Mutating an antibody Fv against a LysM domain-containing protein

The target is a LysM domain-containing protein from Oscillospiraceae: MSPVKVSDLAFVNAKPAETYRVHTVVHGDTLWNIAVKYLGKGNRYTEIVKLNGLKSNVIYSGMKLKIPN

The starting Fv, numbered sequentially along each chain, is: VH: QVQLLESGGKLVKPGGSLRLSCAASGFTFSDHAMIWIRQAPGKGLEWISYINDNGGSIIYADSLMGRFTISRDNAKNSLYLQMNSLRTEDTAVYYCAREVELTTAGGLAGDVIGHWGQGTLVTVSS VL: DIVMTQSPLSLPVTPGEPASISCRSSQSLLILDGGSFLEWYLQKPGQSPQLLIYLASNRASGVPDRFSGSGSGTDFTLKISRVEAEDAGVYYCMQNLGSTYTFGGGTKVEIK

In silico complex, binder last:
């Protein structure tokens, strides 16, 4: 019985490195307008929510948000 | 009143190229993201590409990456689609569309496809 | 990729009767605070599509109140309480979560 050839799964199946930039929240920021600024589309604020594990749309001045590339 | 008028659709042979235009009027073009959507004869709607208000963010449907290029000229109130290496399956009516932001009474926001042009027919055939 | 599945494919309806169209997303479209990025569009014969419903349940301006959208997350429904002749056409759901747009395959409503 021939063994199945096992490729290097770590190399073949590696997930892309997560890349992001960091935005420090300032007065007047919303997730929507941050998404427009960095991502070009307001609906993409949901990507910021997911990347940061946010539980609400509320953000505070000084808060650091990862923004996906 | 918002108007979007596509042009440039015609019969092209496979492997050919074609540039579509969309003339916008009745709104501040540079304030809005724009979208191309197509519909093959007798088939459903398929999103092609998105470009934001200043052209700084562009997104393509995965199946079309590398063959089509979206662009805009805000001074001319015009949206473009450059289509290269055309295939018979690219035969469709091509719609230009304007994205708008709508909100609910509860303060939720969403981008929607608010206005569509009449479409221009591209036929790719031997 | 998010896949949008509509049913039925074709829906013949007698004028004055209700109609119901189903749309299912392969991934949750739920956003924080309970909304879903799900839209409904109608394409009448010979016309461009037009927006009917946004954020799953909100009627666009000028859309008659016989149209209602419901559902959340992955399962959505468009209902027409009493179908009129001008409601004939193809209805599409569409997801707009994040950076991509995906239409359902369409439901053709035919008036008998």
């Amino acid at each position: 019985m021939s063994p199945v050839k096992v490729s290097d799964l770590a190399f073949v199946n590696a997930k892309p490195a997560e890349t992001y930039r960091v935005h420090t929240v300032v007065h007047g920021d919303t997730l929507w307008n941050i998404a427009v600024k960095y991502l070009g589309k307001g609906n993409r604020y949901t990507e910021i929510v997911k990347l940061n594990g946010l539980k609400s749309n509320v953000i505070y001045s000084g808060m650091k948000l990862k923004i996906p590339n | 009143q918002v108007q979007l008028l596509e042009s440039g659709g015609k019969l092209v042979k496979p492997g050919g190229s074609l540039r579509l235009s969309c003339a916008a009027s009745g709104f501040t073009f540079s304030d809005h993201a724009m979208i191309w959507i197509r519909q093959a004869p007798g088939k459903g709607l398929e999103w092609i590409s998105y470009i934001n208000d200043n052209g700084g963010s562009i997104i393509y449907a995965d199946s079309l990456m590398g063959r089509f290029t979206i662009s805009r000229d805000n001074a001319k109130n015009s949206l473009y689609l450059q289509m290269n290496s055309l295939r018979t399956e690219d035969t469709a009516v091509y719609y230009c569309a304007r994205e708008v932001e709508l909100t609910t009474a509860g303060g939720l926001a969403g981008d929607v496809i608010g206005h569509w042009g009449q479409g221009t027919l591209v036929t790719v055939s031997s | 990729d998010i896949v949008m599945t509509q049913s039925p494919l074709s829906l013949p309806v007698t004028p004055g009767e209700p109609a119901s169209i189903s749309c299912r997303s392969s991934q949750s479209l739920l956003i924080l605070d309970g909304g879903s990025f799900l839209e409904w569009y109608l394409q009448k014969p010979g016309q461009s599509p037009q927006l009917l419903i946004y954020l799953a349940s909100n009627r666009a301006s000028g859309v008659p109140d016989r149209f209602s959208g419901s559902g959340s997350g992955t399962d959505f429904t468009l209902k027409i309480s009493r179908v009129e002749a001008e409601d004939a056409g193809v209805y599409y759901c569409m997801q707009n979560l994040g950076s991509t747009y995906t239409f359902g395959g369409g439901t053709k409503v035919e008036i008998k």

All structures and binding outcomes here are computational estimates, and none has been measured.

Suppose VH G110Y + VL N96Y is introduced into the starting Fv, the first baseline. What happens to binding? G110 grazes target W32 and N43, while N96 hydrogen-bonds to target K41 and, through its backbone, to N43. Predicted binding decreases sharply, and no reliable binding arrangement emerges. Two bulky rings may be more than the space around target N43 can hold.

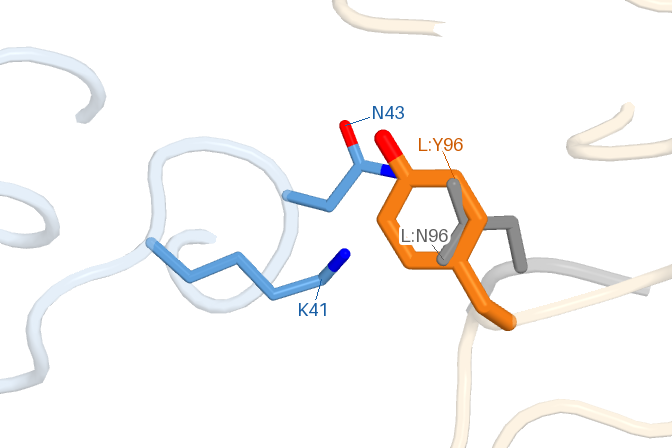
VL N96Y is overlaid on the baseline pose beside target K41 and N43, with the old side chain gray, the new one orange and target residues blue. Here and below, any dashes link polar atoms that lie close in one sampled model; the text goes by what most predictions agree on, which may be fewer bonds.

Does VH I59F + VL F37D make the association less stable? I59 only brushes target R44, and F37 rests against target N43 and Y45. Yes, the predicted association is far less stable, with no dependable pose. Replacing an aromatic surface with a small, charged aspartate plausibly costs packing, though F59 may contribute.

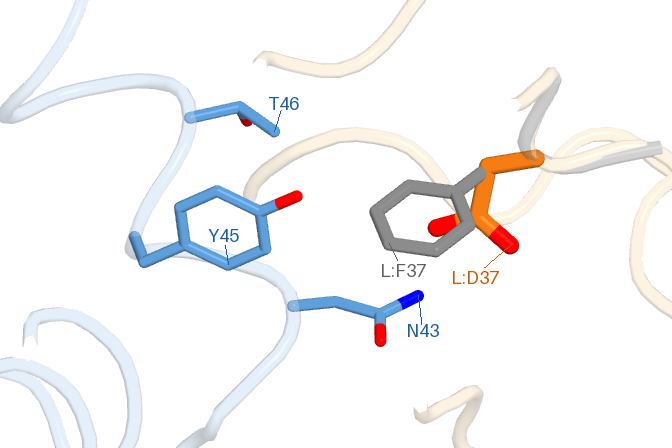
VL F37D is overlaid on the baseline pose near target N43, Y45 and T46.

Is VL L32N + VL N96L a poorer binder than the baseline? L32 lies against target V49, K55, S56 and N57, and N96 bonds to target K41 and N43. Yes, it is predicted to be much poorer, and its placement is uncertain. The pair puts a polar group at a packing site and a greasy one at a hydrogen-bonding site, and either could hurt.

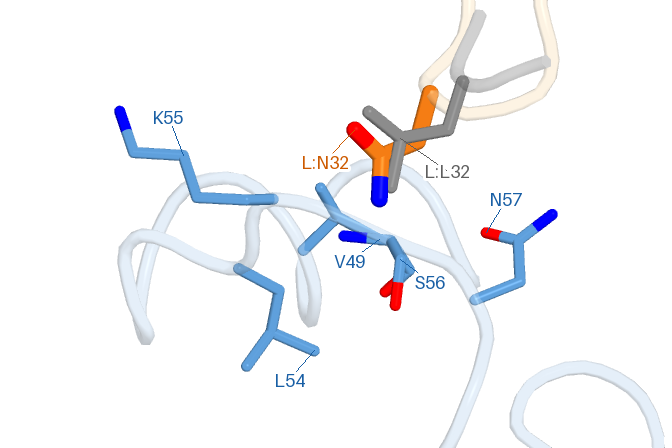
VL L32N is overlaid on the baseline pose near target V49 and L54 to N57.

What happens to affinity with VL F37S + VL G98L? F37 packs against target N43 and Y45, while G98 skims target K41, N43, R44, T46 and E47. Predicted affinity falls steeply, leaving no credible pose. Serine probably cannot replace the ring, and leucine may crowd a spot where CDR-L3 runs close to the target.

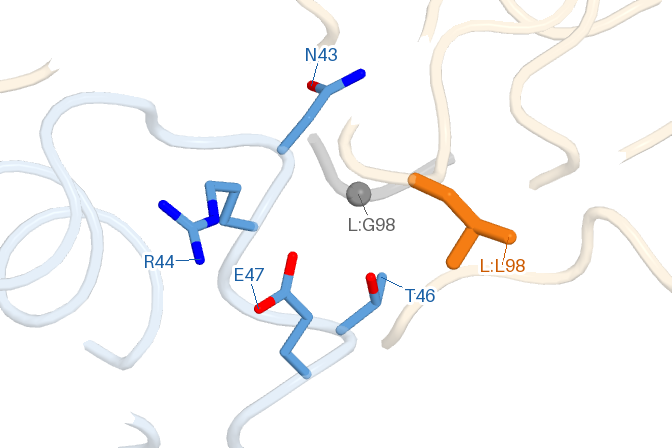
VL G98L is overlaid on the baseline pose near target N43, R44, T46 and E47.

How does VH N52D + VL F37P affect the favourability of binding? N52 sits against target G40, and F37 against target N43 and Y45. Computed favourability goes far down, again without a trustworthy pose. Proline removes the ring and may distort CDR-L1, while aspartate brings a charge toward the target backbone.

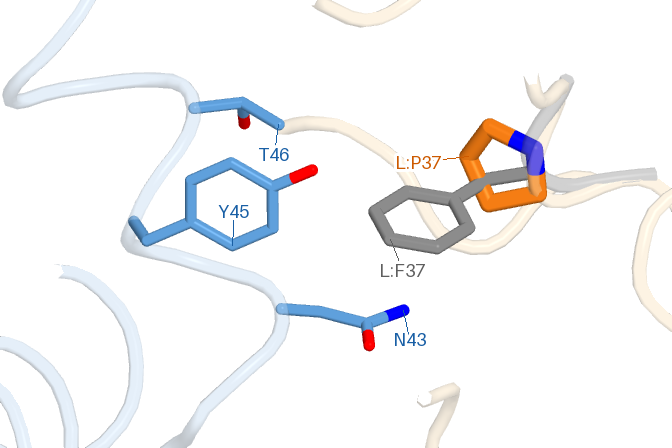
VL F37P is overlaid on the baseline pose near target N43, Y45 and T46.

What is the effect of VH I59L + VH A109P on affinity? I59 lightly touches target R44, and A109 leans on target W32. Predicted affinity increases, and this mutant becomes the baseline. L59 grazes target K41 and R44, and P109 still meets W32. Proline may stiffen CDR-H3 while offering the tryptophan a nonpolar ring. The contacts do not explain the gain, however: VH D111 loosens its hold on target N43, and VL S99 loses its backbone bond to target E47.

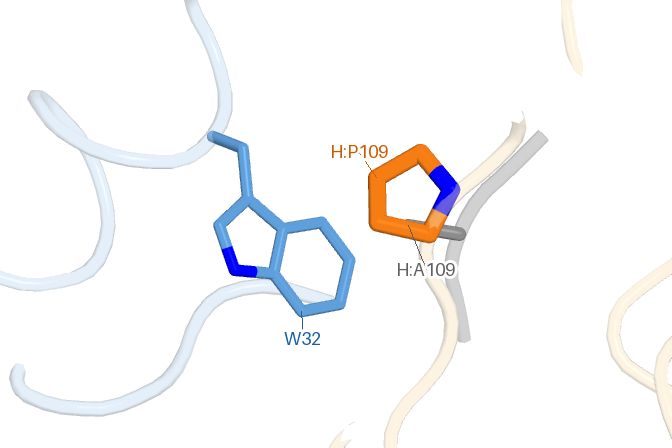
VH A109P is shown beside target W32.

What happens to binding if VH G110A + VL N96G is introduced? G110 brushes target W32 and N43, and N96 bonds to target K41 and N43. Binding is predicted to decrease. A110 makes the same faint contacts, while G96 keeps the backbone bond to N43 but has no side chain to reach K41. That missing bond could matter, or position 110 may need glycine's flexibility.

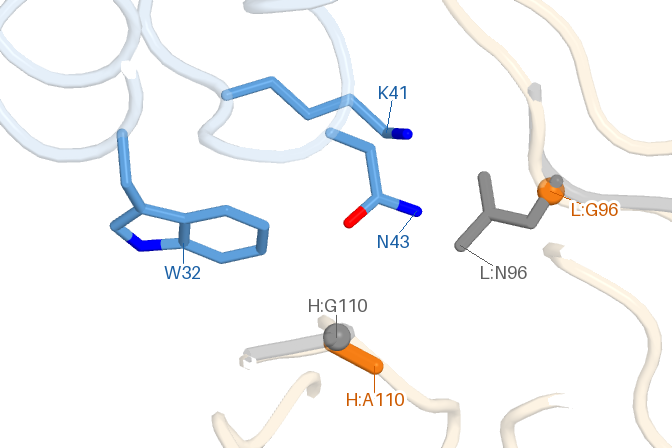
VL N96G and VH G110A are shown with target W32, K41 and N43.

Does VL N96G + VL L97D destabilise the association? N96 bonds to target K41 and N43, and L97 rests on target T46. Yes, the modelled association becomes less stable. D97 packs against and hydrogen-bonds to T46, VH D111 regains its contacts with N43, and VL F37 reaches target W32. These gains do not account for the decline, which may reflect G96 giving up the K41 bond.

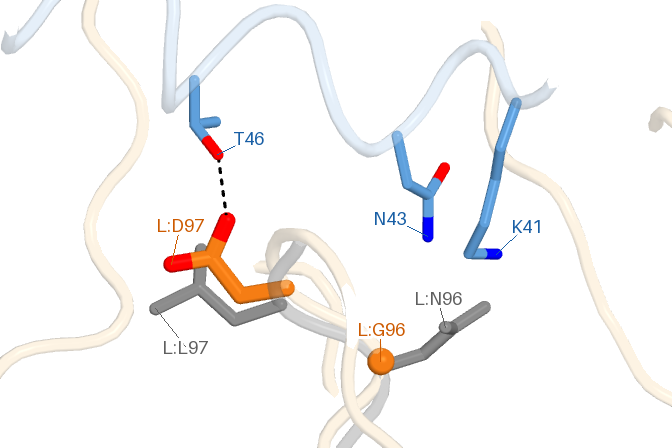
VL N96G and VL L97D are shown with target K41, N43 and T46.

Does VH E101V + VL N96G bind more poorly than the baseline? E101 both packs against and hydrogen-bonds to target W32, and N96 bonds to target K41 and N43. No, it is a better binder by prediction and becomes the baseline. V101 keeps the W32 packing, and G96 the N43 backbone bond. VH D111 gains a salt bridge to K41 and recovers its N43 contacts. Valine may suit the tryptophan better than a charged group, and the new bridge may compensate for the lost asparagine. Since N96G also appears in weaker mutants, its value seems to depend on context.

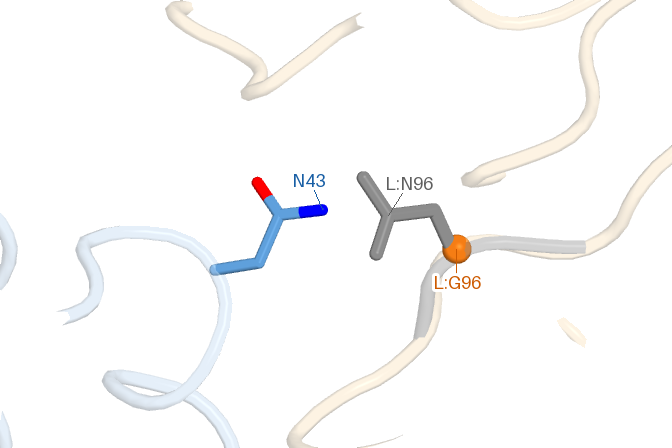
VL N96G is shown near target N43, with the old binder overlaid on the new pose.

What happens to affinity when VH P109A + VL Y101L is introduced? P109 contacts target W32, and Y101 lies against target K41 and hydrogen-bonds to it. Predicted affinity falls heavily, and no convincing pose is found. Alanine at 109 was compatible with the starting complex, so suspicion falls more on losing the tyrosine's ring and hydroxyl.

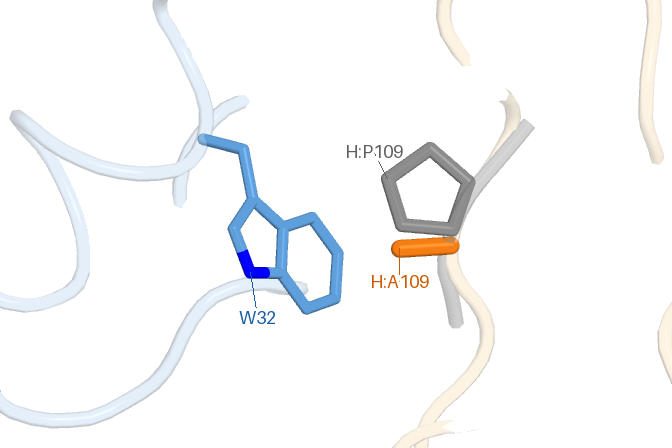
VH P109A is overlaid on the baseline pose beside target W32.

How is the favourability of binding affected by VH Y50W + VL F37N? Y50 hydrogen-bonds to the backbone of target G40 and flanks K41, while F37 covers target N43 and Y45. It goes down greatly in the prediction, with no reliable pose. Tryptophan is larger and lacks the hydroxyl, and asparagine offers little nonpolar surface, so both sites may suffer.

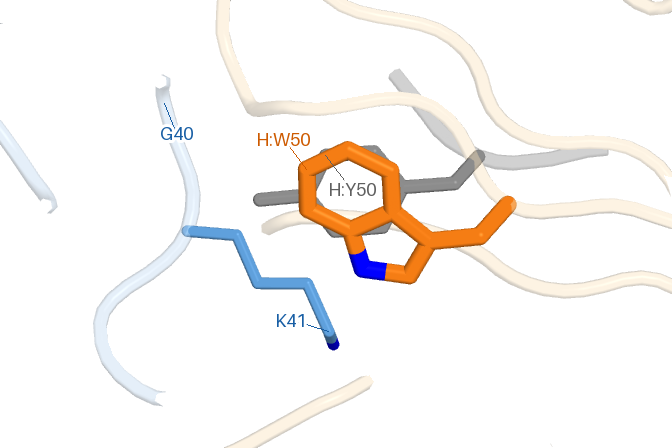
VH Y50W is shown with target G40 and K41.

What effect does VH D111S + VL L29K have on affinity? D111 forms a salt bridge with target K41, bonds to the G42 and N43 backbone, and packs against W32 and N43. L29 scarcely meets target A10. Predicted affinity decreases markedly. S111 still touches W32 and bonds to N43, and K29 stays peripheral. K41 picks up backbone bonds from VL G96 and G98 but loses its salt bridges to VH D111 and E99 and its bond to VL Y101. Removing the acid probably unsettles the network around this lysine.

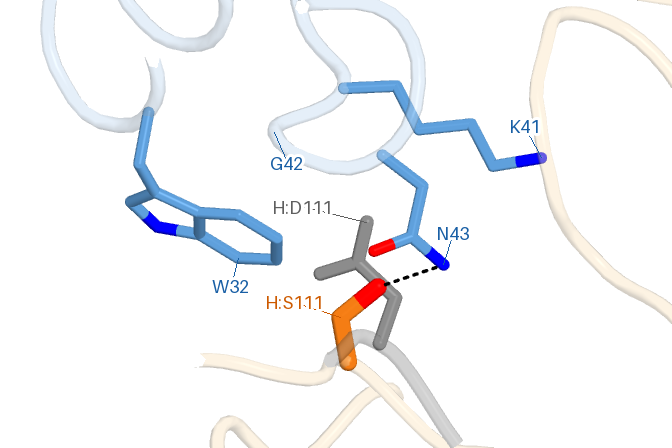
VH D111S is shown with target W32, K41, G42 and N43.

Suppose VH L108Q + VL L97D is introduced. What happens to binding? L108 has no consistent target contact, and L97 packs against target A10 and T46. Predicted binding increases, making this the baseline. Q108 grazes target W32, Y45 and N57, and D97 stays on T46. VL F37 now reaches T46, VL G98 bonds backbone to backbone with target N43, and VL S99 recovers its backbone bond to target E47. CDR-L3 appears better seated, though L97D was also in a weaker mutant and cannot take the credit alone.

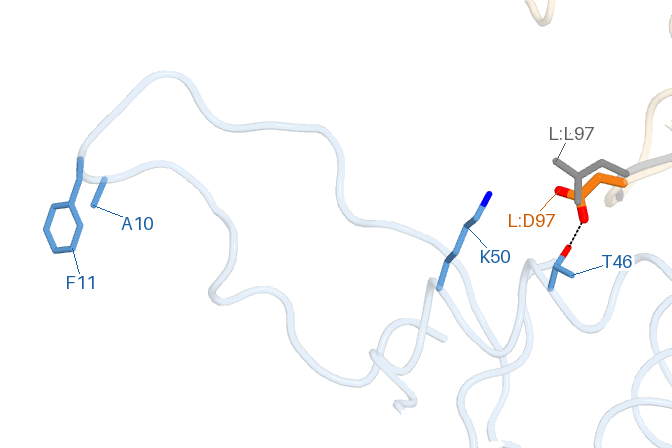
VL L97D is shown with target A10, F11, T46 and K50.

Does VH L59A + VH G110E make the association less stable? L59 skims target K41 and R44, and G110 skims target W32 and N43. Yes, the computed association is much less stable. A59 loses touch with the target, and E110 adds no firm contact. VH D111 loses its K41 salt bridge, while VL D97 and G98 lose their T46 and N43 contacts. A side chain at 110 may disturb CDR-H3, which would fit the tyrosine and alanine mutants too.

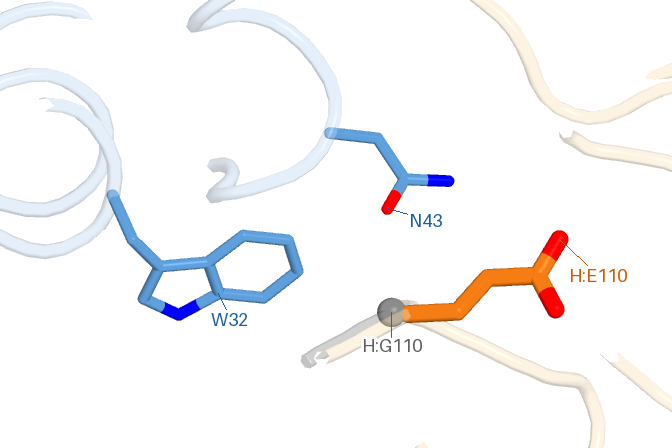
VH G110E is shown with target W32 and N43.

Is VH L59R + VL F37L a poorer binder than the baseline? L59 brushes target K41 and R44, and F37 spans target N43, Y45 and T46. Yes, it is expected to be far poorer. R59 puts a positive charge near R44, L37 packs only against N43, and VL D33 loses its bond to target N57. Repulsion and reduced packing are both plausible causes.

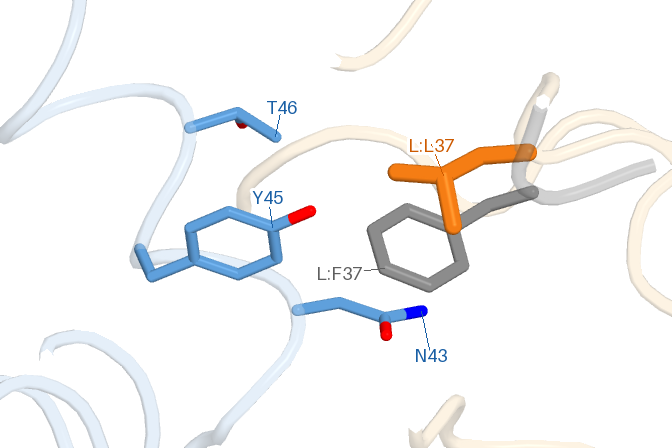
VL F37L is shown with target N43, Y45 and T46.

What happens to affinity with VL D97M + VL Y101I? D97 rests on target T46, while Y101 packs against and bonds to target K41. Modelled affinity falls. M97 keeps the T46 contact, but I101 no longer engages the target, and bonds from VL G98 to target N43 and VL S99 to target E47 disappear. As with leucine at 101, an aliphatic side chain seems a poor substitute for tyrosine.

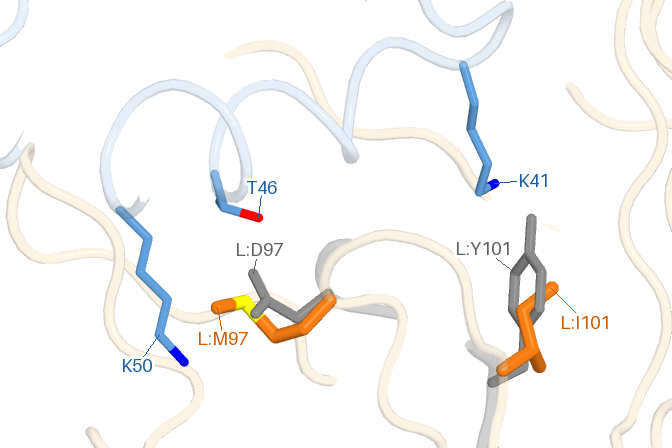
VL D97M and VL Y101I are shown with target K41, T46 and K50.

How does VL F37V + VL S99T affect the favourability of binding? F37 covers target N43, Y45 and T46, while S99 lies against target R44 and bonds to E47 through both backbone and side chain. Predicted favourability goes down a long way. V37 only grazes N43, and T99 keeps R44 but loses the E47 bonds. The salt bridge from VH E99 to target K41 also goes. Valine is probably too short, and threonine's extra methyl may displace the loop.

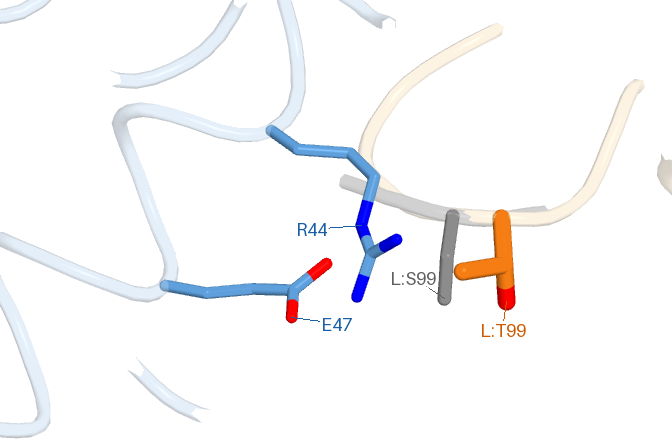
VL S99T is shown with target R44 and E47.

What is the effect of VH L59G + VH D111E on affinity? L59 lightly touches target K41 and R44, and D111 engages target W32, K41, G42 and N43. Predicted affinity decreases. G59 makes no lasting contact, while E111 preserves the salt bridge and hydrogen bonds. However, VH Y50, VL G98 and VL S99 lose bonds to target G40, N43 and E47, respectively. The longer acid may nudge the chains out of register, or the missing leucine may remove support.

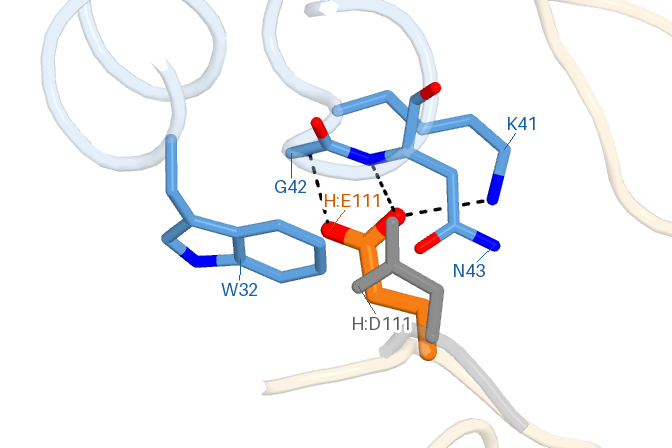
VH D111E is shown with target W32, K41, G42 and N43.

Which design is best overall? It carries VH I59L + E101V + L108Q + A109P and VL N96G + L97D, and it is predicted to bind far better than the start, with a confidently modelled interface.

Its sequence is: VH: QVQLLESGGKLVKPGGSLRLSCAASGFTFSDHAMIWIRQAPGKGLEWISYINDNGGSILYADSLMGRFTISRDNAKNSLYLQMNSLRTEDTAVYYCAREVVLTTAGGQPGDVIGHWGQGTLVTVSS VL: DIVMTQSPLSLPVTPGEPASISCRSSQSLLILDGGSFLEWYLQKPGQSPQLLIYLASNRASGVPDRFSGSGSGTDFTLKISRVEAEDAGVYYCMQGDGSTYTFGGGTKVEIK

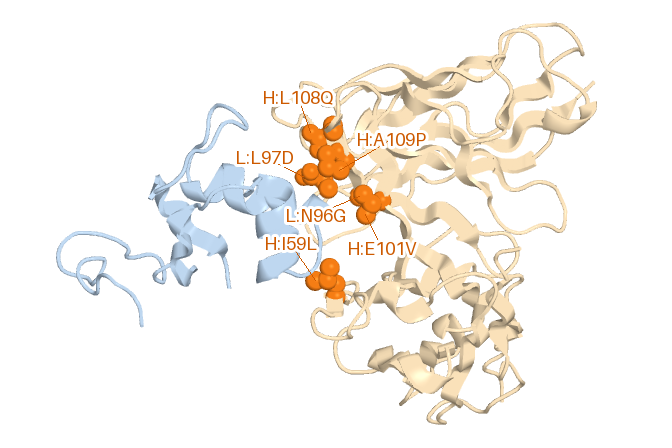
The whole final complex is shown with the target pale blue, the binder pale orange and the side chains that differ from the start as orange spheres.

What does this target want from a binder? The predictions favour surrounding target K41 with acids at VH 99 and 111, preferably aspartate at 111, and tyrosines at VH 50 and VL 101. Target W32 appears to suit compact nonpolar partners such as VH V101 and P109. The backbone from target L39 to N43 takes hydrogen bonds from VH S57, Y50 and D111 and from VL G96 and G98.

Along the target helix, the predictions favour phenylalanine at VL 37 against N43, Y45 and T46, since every mutant replacing it fares far worse. They also favour a small hydroxyl at VL 99 for E47, with VL D97 resting on T46. VL L32 and D33 hold the edge around target N57.

The changes to avoid, by these predictions, are adding side chains at VH G110 or VL G98, putting bulk at VL 96, placing positive charge near target R44, and stripping K41 of its acids or tyrosines. Because every mutation was tested with a partner, these preferences remain inferences.